# Nanobody substitutions on a strand surface of archaeal elongation factor 1-beta

A leucine at the very end of the target chain marked one edge of this site, beside a run of β-strands that presented a mixture of hydrophobic and charged side chains. The target was archaeal elongation factor 1-beta, possibly a single domain of it, and the binder was a nanobody of 118 residues. All structures and changes in binding described here were computed, and none was measured in the lab.

Target sequence: MELNVVTTLRIMPTDPGIDLESIKEDLEEIVKQFGKIHKTEVKPVAFGLNSLEVVILLNDSKGGMEEIESRVRGLNGVGSVEVIDISRL

Starting nanobody: QVQLVETGGGLVQPGGSLKLSCAASGSVSDFLRMGWYRQAPGKQRELVATMIIDGSITSEDSVKGRFTISRDNAKNTVYLQMNSLKPEDTAVYYCNALTYVEGLRDYWGQGTQVTVSS

Modelled complex:
Amino acid sequence: MELNVVTTLRIMPTDPGIDLESIKEDLEEIVKQFGKIHKTEVKPVAFGLNSLEVVILLNDSKGGMEEIESRVRGLNGVGSVEVIDISRL
Amino acid sequence: QVQLVETGGGLVQPGGSLKLSCAASGSVSDFLRMGWYRQAPGKQRELVATMIIDGSITSEDSVKGRFTISRDNAKNTVYLQMNSLKPEDTAVYYCNALTYVEGLRDYWGQGTQVTVSS
């Protein structure tokens, strides 16, 4: 499978107590079906709340972006998922 | 901020060889894609060869078998070994790198001239 697209997701937890490492582990299982995770960063948003930003490499002919977004939104502790960046490799 | 420094261009006879180098400098070392594009006078810029972070290579058909891209990850440097050069390879060769720095960003070198002429 040829990886030809890179995208960045911003994942917001529902509250500050949510374990972002657990979300990251679940995300890895989802993404490996469609591509690879390149990088993850934890970024502060407000008053103890952090977001998870994830850079993902995909093949654009597989349609996996929509599926990844859907599955990630269904994870425990995930409040929102936003695609903030896309580029061709 | 990333800077790309190209070396190795020049004048060469048909059938000759050149090796281009592009070193990336700055605080970022995780490049998603590094590679080479070229632009001949009056033509659009075209892909020559790229290597993405997992080592996968994409090359233009007209250079396959003659040009070899390689990468030294420790030096953040990409190379283009150009063999069996033809007059139609004459162009400005540009180094390109894609990385994540406050978002996805493409960086370009200033280019190095390659001229293949008898």

Residues are numbered sequentially along each chain, without an antibody numbering scheme. In the starting model, the nanobody's CDR1 placed L32 against target V6 and H38, while R33 hydrogen-bonded to the backbone of target R88 and lay against the terminal L89. From CDR2, I52 met target L3 and L89. In CDR3, Y100 rested on target T8 and V55 and hydrogen-bonded to E53, and L104 lay along target V6 and D85 to S87, its backbone hydrogen-bonding to D85. Each trial was made on the best design so far and compared with it.

## Trial 1: L98T

The CDR3 substitution L98T left predicted affinity about the same. The leucine had only grazed target V6, S87, R88 and L89, and the smaller, more polar threonine made no lasting contact. Elsewhere, binder L32 and D54 picked up packing, while R33, Y100 and L104 lost their hydrogen bonds to the target. The leucine was probably contributing little, or these changes offset one another. The starting design stayed in place.

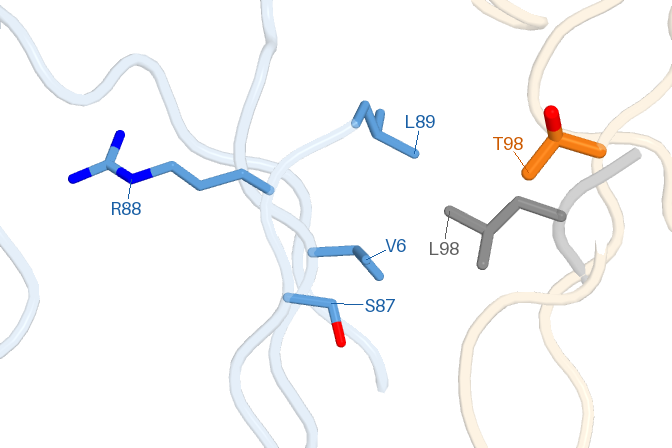
L98T near target V6, S87, R88 and L89, with the old side chain in gray, the new one in orange and target residues in blue. These views use one predicted model apiece and draw its polar contacts as dashes; some don't hold up in repeat predictions, and the text doesn't count them.

## Trial 2: L32R

With L32R in CDR1, predicted affinity fell sharply. Leucine had sat against target V6 and H38, but the arginine variant could not be placed on the target with confidence, so there were no new contacts to read. A long, positively charged side chain was presumably a poor match for a largely nonpolar spot with target K39 nearby. Leucine was retained.

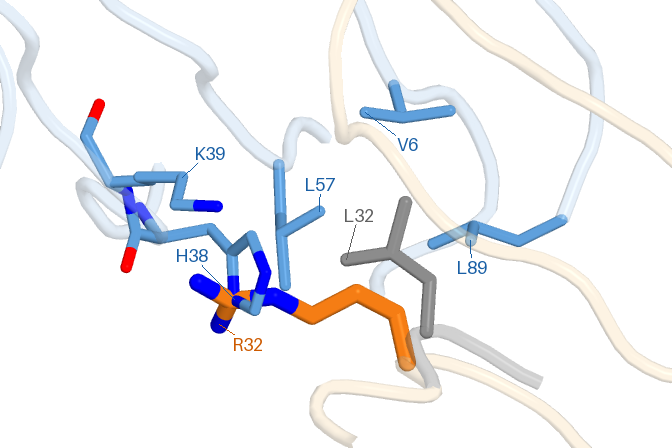
L32R laid onto the earlier design's pose, with target V6, H38, K39, L57 and L89.

## Trial 3: L32N

L32N, at the same CDR1 position, came out far behind in the prediction. Again no reliable binding mode emerged. Asparagine is neutral and close to leucine in size, so charge and length alone could not account for both results. More likely, the surface around target V6 and H38 favored a hydrophobic partner, since burying an amide costs its hydrogen bonds to water. The substitution was dropped.

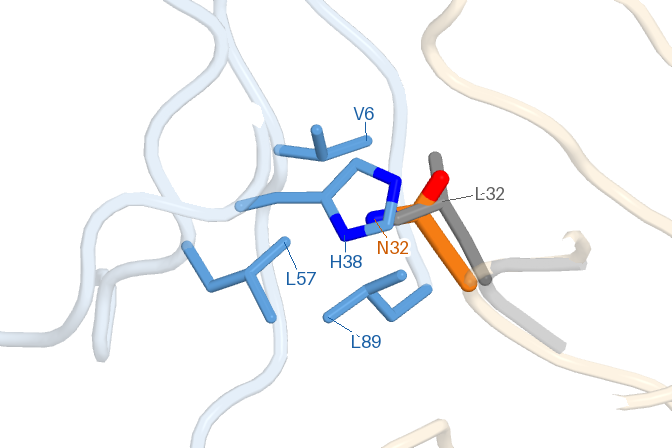
L32N superimposed on the earlier design's pose, beside target V6, H38, L57 and L89.

## Trial 4: E102G

Predicted affinity increased greatly with E102G in CDR3. The glutamate had made no consistent contact, whereas the glycine backbone hydrogen-bonded to target K43. Binder Y100 added a hydrogen bond to target E41, and I52 and S56 settled against target E2. In exchange, binder L104 gave up its backbone hydrogen bond to target D85 and its contact with I86 and S87.

Glycine can adopt backbone angles that other residues find difficult, which may have let the loop approach K43. Removing a negative charge near target E41 may also have helped. This became the best design so far.

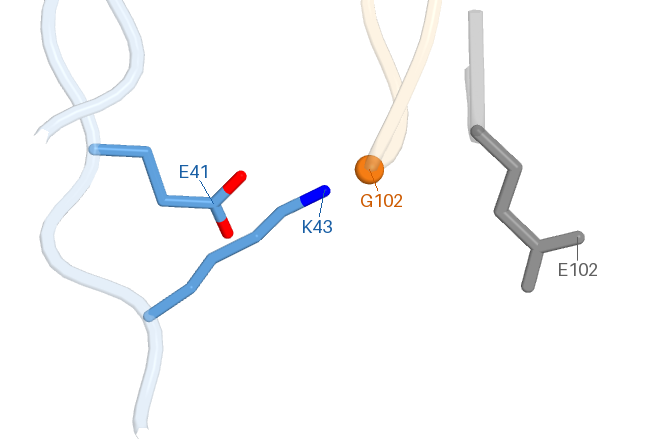
E102G shown with target E41 and K43.

## Trial 5: G102W

Replacing that CDR3 glycine with tryptophan, G102W, lowered predicted affinity. The indole leaned against target K43, but the backbone hydrogen bond to that residue disappeared. An aromatic ring can pair well with the long side chain of lysine, yet here it apparently did not make up for the lost backbone interaction. Glycine stayed.

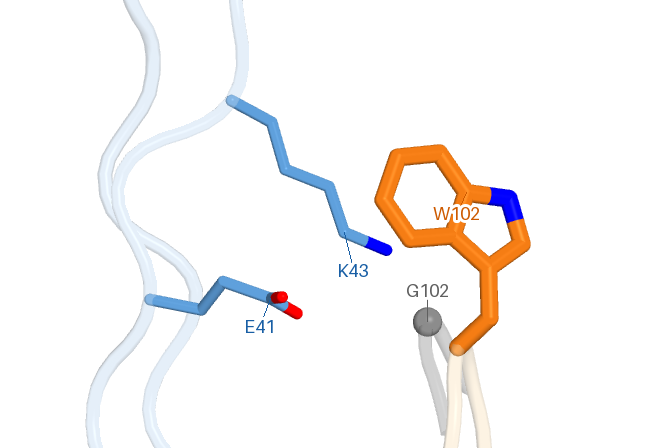
G102W alongside target E41 and K43.

## Trial 6: L98F

L98F in CDR3 came out ahead in the prediction. Where leucine had only brushed target V6 and L89, the phenylalanine ring made firm contact with both and with S87. In CDR1, the backbone of binder D30 also gained a hydrogen bond to target H38.

This suggested a gap that neither leucine nor threonine was large enough to fill, which would explain why exchanging those two had mattered so little. F98 was carried forward with G102.

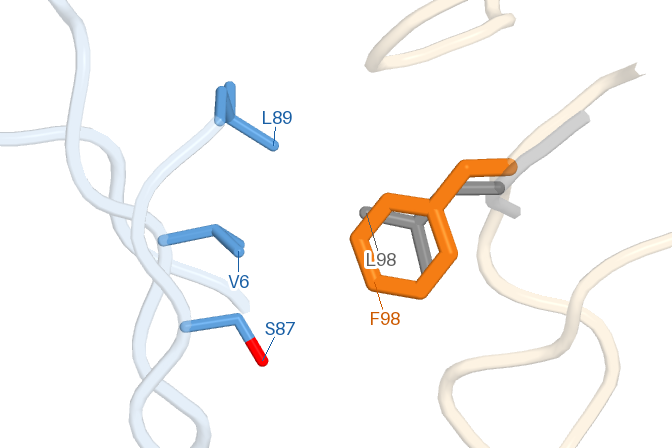
L98F next to target V6, S87 and L89.

## Trial 7: L32F and G102A

Combining L32F in CDR1 with G102A in CDR3 gave a much lower predicted affinity. Phenylalanine kept the leucine's contacts with target V6, H38 and L89 and extended to V55 and L57, while binder I53 also reached target L57. Alanine, however, lost the glycine's hydrogen bond to target K43, and binder D30 lost both its backbone bond to target H38 and its salt bridge with K39.

The wider hydrophobic contact thus came with the loss of polar anchors. Either substitution could have been responsible, and neither was kept.

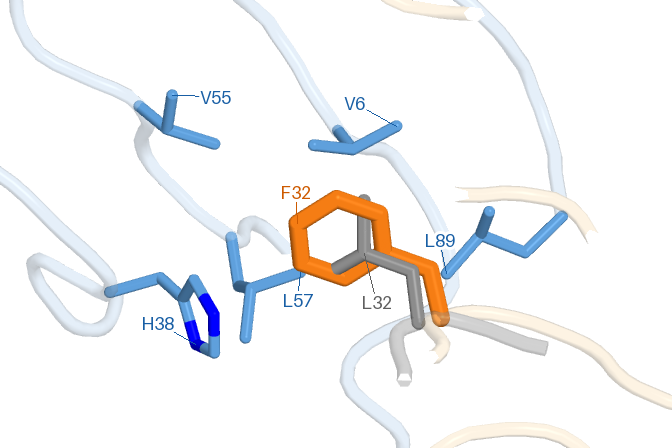
L32F among target V6, H38, V55, L57 and L89.

## Trial 8: R33Y

The CDR1 substitution R33Y caused a large decrease in predicted affinity. In the best design so far, the arginine had only lightly touched target R88 and L89, yet the tyrosine variant had no dependable placement. Those slight contacts did not explain so large an effect. A flexible, positive side chain may have suited the target's C-terminal end better than a rigid ring, or it may have supported the neighboring binder loops. Arginine remained.

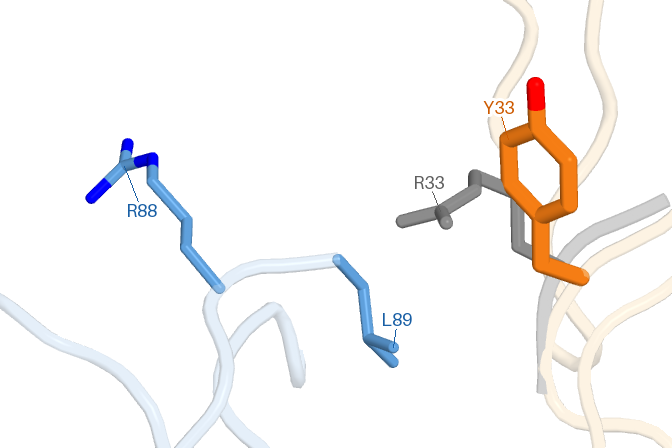
R33Y overlaid on the earlier design's pose, with target R88 and L89.

## Trial 9: L32W and G102A

L32W in CDR1, paired with G102A in CDR3, finished far behind in the prediction. Leucine had lain against target V6, H38 and L89, and glycine had bonded to K43, but the variant's position on the target was too uncertain to assign contacts. Tryptophan may have been too bulky, since the phenylalanine version with the same alanine had at least held a pose. The share due to G102A remained unknown, and both substitutions were discarded.

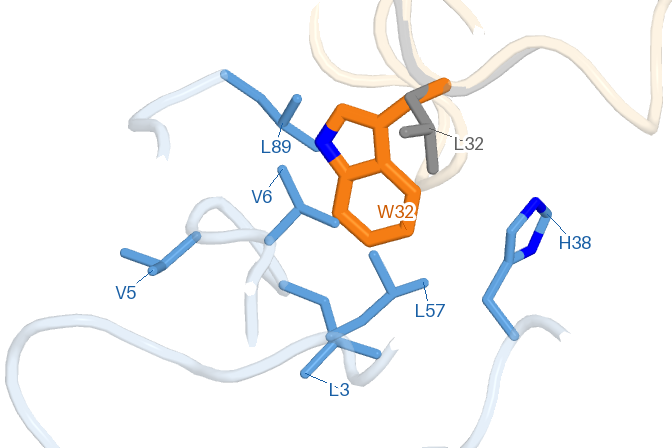
L32W laid onto the earlier design's pose, near target L3, V5, V6, H38, L57 and L89.

## Trial 10: D30E and G102F

Predicted affinity decreased when D30E in CDR1 was combined with G102F in CDR3. Glutamate still rested against target H38 but lacked the aspartate's backbone hydrogen bond to it and the salt bridge with K39. Phenylalanine merely skimmed target E41, and the bond to K43 was gone.

Keeping the charge at binder position 30 was not enough to keep its salt bridge in this variant, perhaps because the extra methylene misplaced the carboxylate. The two effects could not be separated, and the pair was set aside.

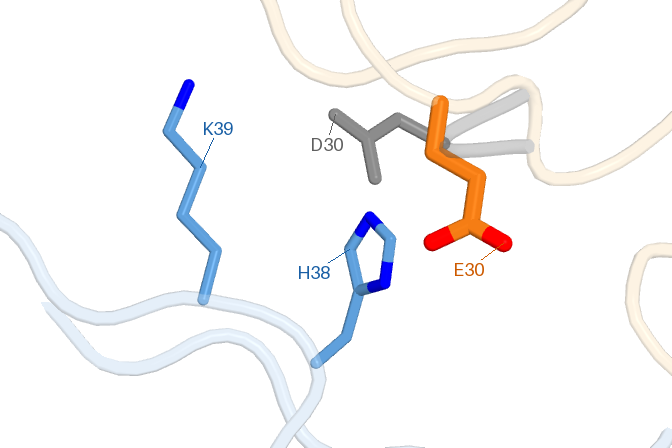
D30E with target H38 and K39.

## Trial 11: I52W and D54V

Two CDR2 substitutions, I52W and D54V, together reduced predicted affinity steeply. Isoleucine had fitted against target E2, N4 and L89, and aspartate had hydrogen-bonded to the backbone of target L3. No trustworthy pose was found for the variant. Tryptophan may have crowded the spot where the target's two ends met, and a valine side chain cannot form a hydrogen bond, so either was a plausible cause. Neither went forward.

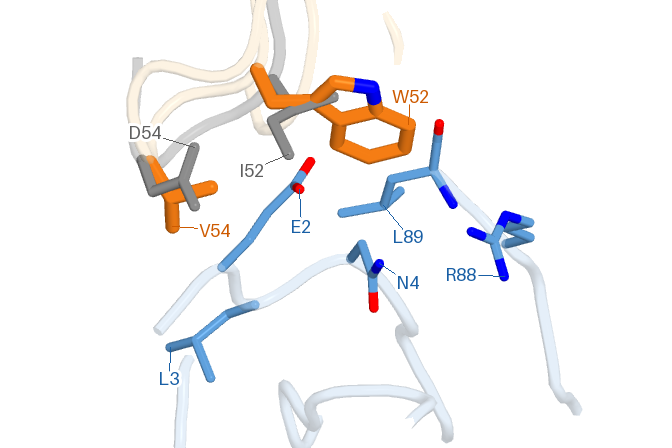
I52W and D54V placed on the earlier design's pose, with target E2, L3, N4, R88 and L89.

## Trial 12: S56T

S56T in CDR2 drew level with the best design so far in the prediction. Serine and threonine both lay against target E2. Threonine keeps the hydroxyl and adds a methyl group, which seemed to be accommodated without benefit. Serine was kept.

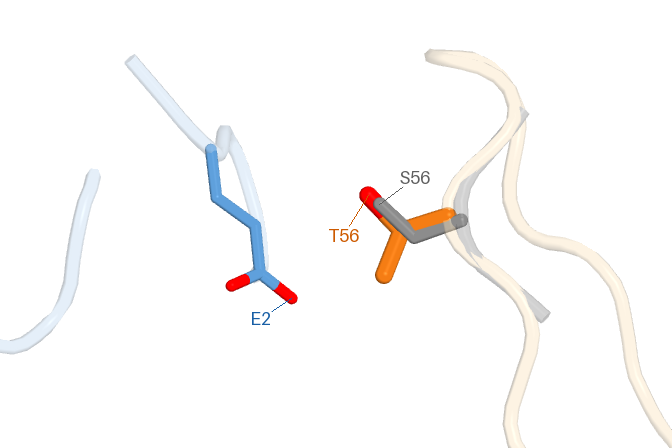
S56T beside target E2.

## Trial 13: M34V and V101D

With M34V in CDR1 and V101D in CDR3, predicted affinity was higher. Neither position made a persistent contact with the target before or after, so the contacts offered no explanation. Position 34 usually points into a nanobody's core, where valine might have adjusted the seating of CDR1, and aspartate at 101 might have influenced the shape or charge of CDR3. Neither could be credited alone. Both were adopted into the best design so far.

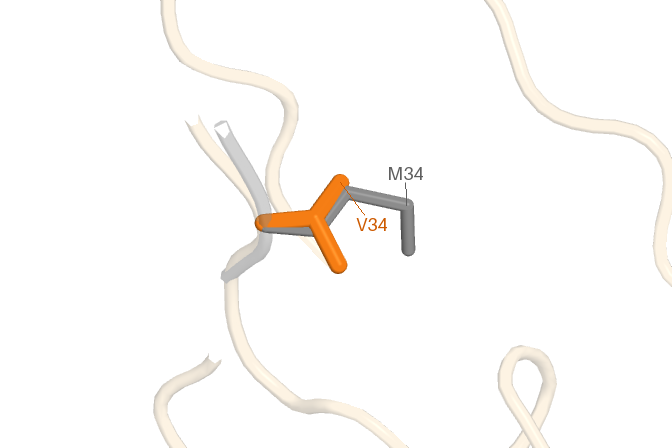
M34V, with no target residue close enough to be drawn.

## Trial 14: D30L and Y100N

D30L in CDR1 and Y100N in CDR3 put the design well behind in the prediction, by a large margin. Leucine only brushed target H38, without the aspartate's backbone bond to it or the salt bridge to K39. Tyrosine had hydrogen-bonded to target E41 and E53 while lying against E41 and V55, whereas asparagine made only glancing contact with T8, K39 and V55. Binder G102 also lost its bond to target K43, although D54 gained contact with target E2.

Asparagine was probably too short to stand in for tyrosine, and leucine had no charge to offer a lysine. With both changed at once, the loss could not be apportioned, and the pair was rejected.

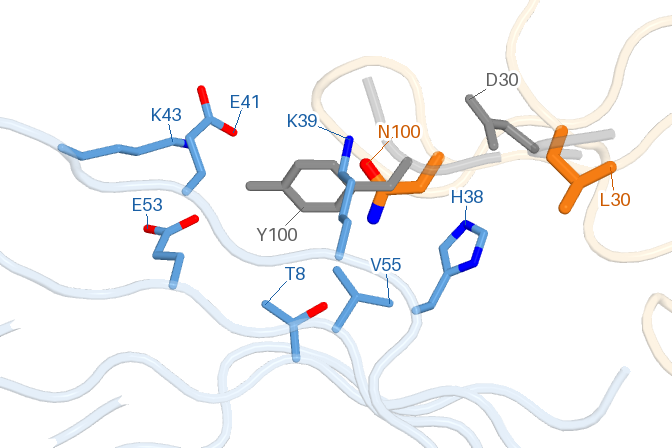
Y100N and D30L with target T8, H38, K39, E41, K43, E53 and V55.

## Trial 15: V34I and Y100D

Predicted affinity was far lower for V34I in CDR1 together with Y100D in CDR3. Binder position 34 still made no regular contact. The new aspartate formed a salt bridge with target K39, replacing the tyrosine's interactions with E41, E53 and V55. Binder D30 and G102 lost their backbone bonds to target H38 and K43, and L104 came away from target D85.

A short acid beside two target glutamates was the likelier culprit, though an effect of isoleucine on the fold could not be excluded. Neither substitution was retained.

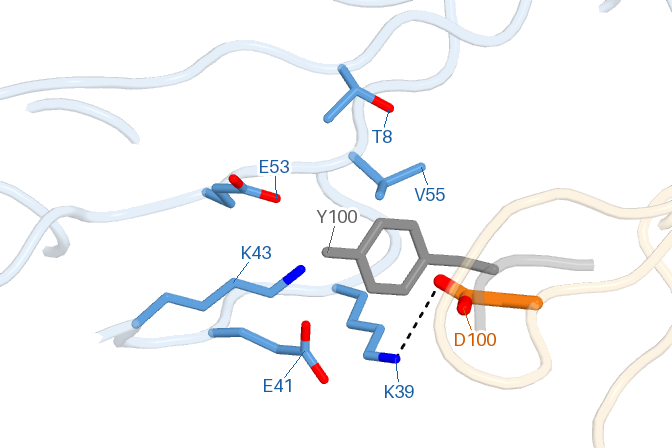
Y100D among target T8, K39, E41, K43, E53 and V55.

## Trial 16: L32F and Y100R

Pairing L32F in CDR1 with Y100R in CDR3 brought a large drop in predicted affinity. The nanobody shifted on the target, with phenylalanine meeting V83 and I86 in place of the leucine's V6, H38 and L89. Binder L104 also reached target I86, while D30, R33 and G102 lost their hydrogen bonds to the target.

Arginine might have seemed a natural partner for target E41 and E53, but it found no stable contact in the shifted pose. Which substitution moved the binder was unclear, and both were dropped.

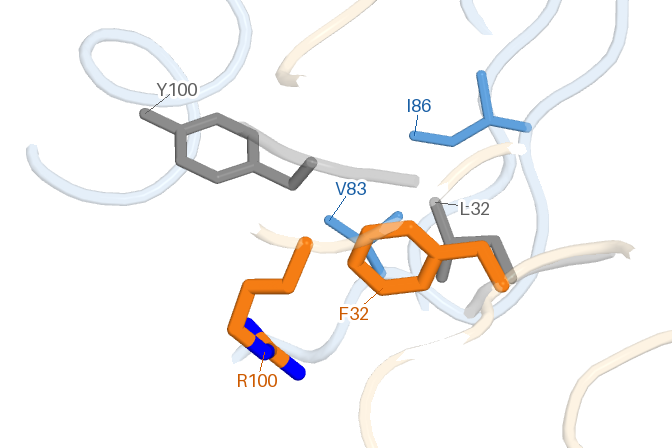
L32F and Y100R, with the old binder laid onto the new pose and target V83 and I86 drawn.

## Trial 17: I52F and L104Y

I52F in CDR2 with L104Y in CDR3 came out far behind in the prediction. Isoleucine had contacted target E2, N4 and L89, and leucine had rested on V6 and D85, but the variant could not be docked convincingly. Both substitutions put an aromatic ring where a smaller aliphatic side chain already fitted, so crowding at either position was a reasonable guess. The best design so far was unchanged.

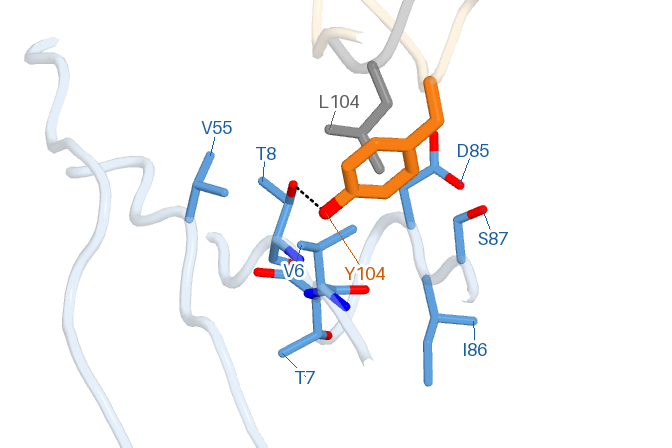
L104Y superimposed on the earlier design's pose, with target V6, T7, T8, V55, D85, I86 and S87.

## The final design

The best design overall came from trial 13 and carried M34V, L98F, V101D and E102G. Its predicted affinity was much higher than that of the starting nanobody, and its interface was modelled with confidence.

Final nanobody: QVQLVETGGGLVQPGGSLKLSCAASGSVSDFLRVGWYRQAPGKQRELVATMIIDGSITSEDSVKGRFTISRDNAKNTVYLQMNSLKPEDTAVYYCNAFTYDGGLRDYWGQGTQVTVSS

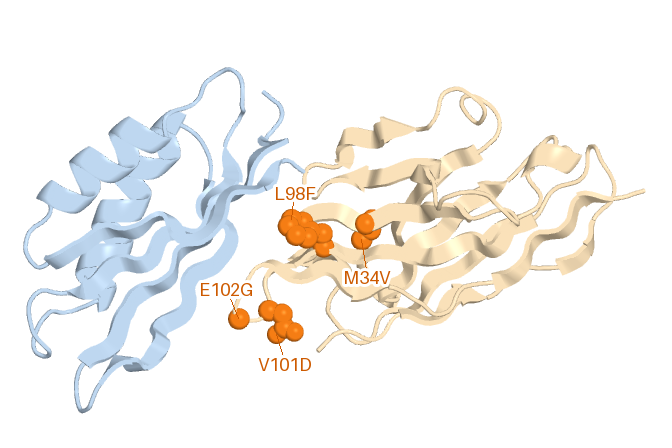
The whole final complex, with the target in pale blue, the binder in pale orange and side chains that differ from the start as orange spheres.

## What the predictions favored at this site

The predictions favored hydrophobic side chains of well-matched size over target V6 and L89. Binder position 32 did best with leucine, and 98 with the larger phenylalanine. I52 and L104 flanked this patch, and aromatic replacements at 32, 52 and 104 all fared badly, although each was tested alongside another substitution.

Around the patch, the models favored precise polar contacts. Glycine at binder position 102 brought the backbone to target K43, a bond that no other residue tried there made. Tyrosine at 100 combined a ring against target V55 with a hydroxyl for E41 and E53, and aspartate at 30 engaged target H38 and K39, though the evidence for both came from paired substitutions. Binder R33 and D54 bonded to the target backbone at R88 and L3, with D54 lying close to the like charge of target E2. Serine and threonine served about equally at binder position 56, and V34 with D101 helped as a pair without steady target contact.

The clearest things to avoid in the predictions were arginine or asparagine at binder position 32, tyrosine at 33, and glutamate or tryptophan at 102. Added packing or a new salt bridge brought no predicted gain in the variants that also lost the backbone bonds to target H38 and K43.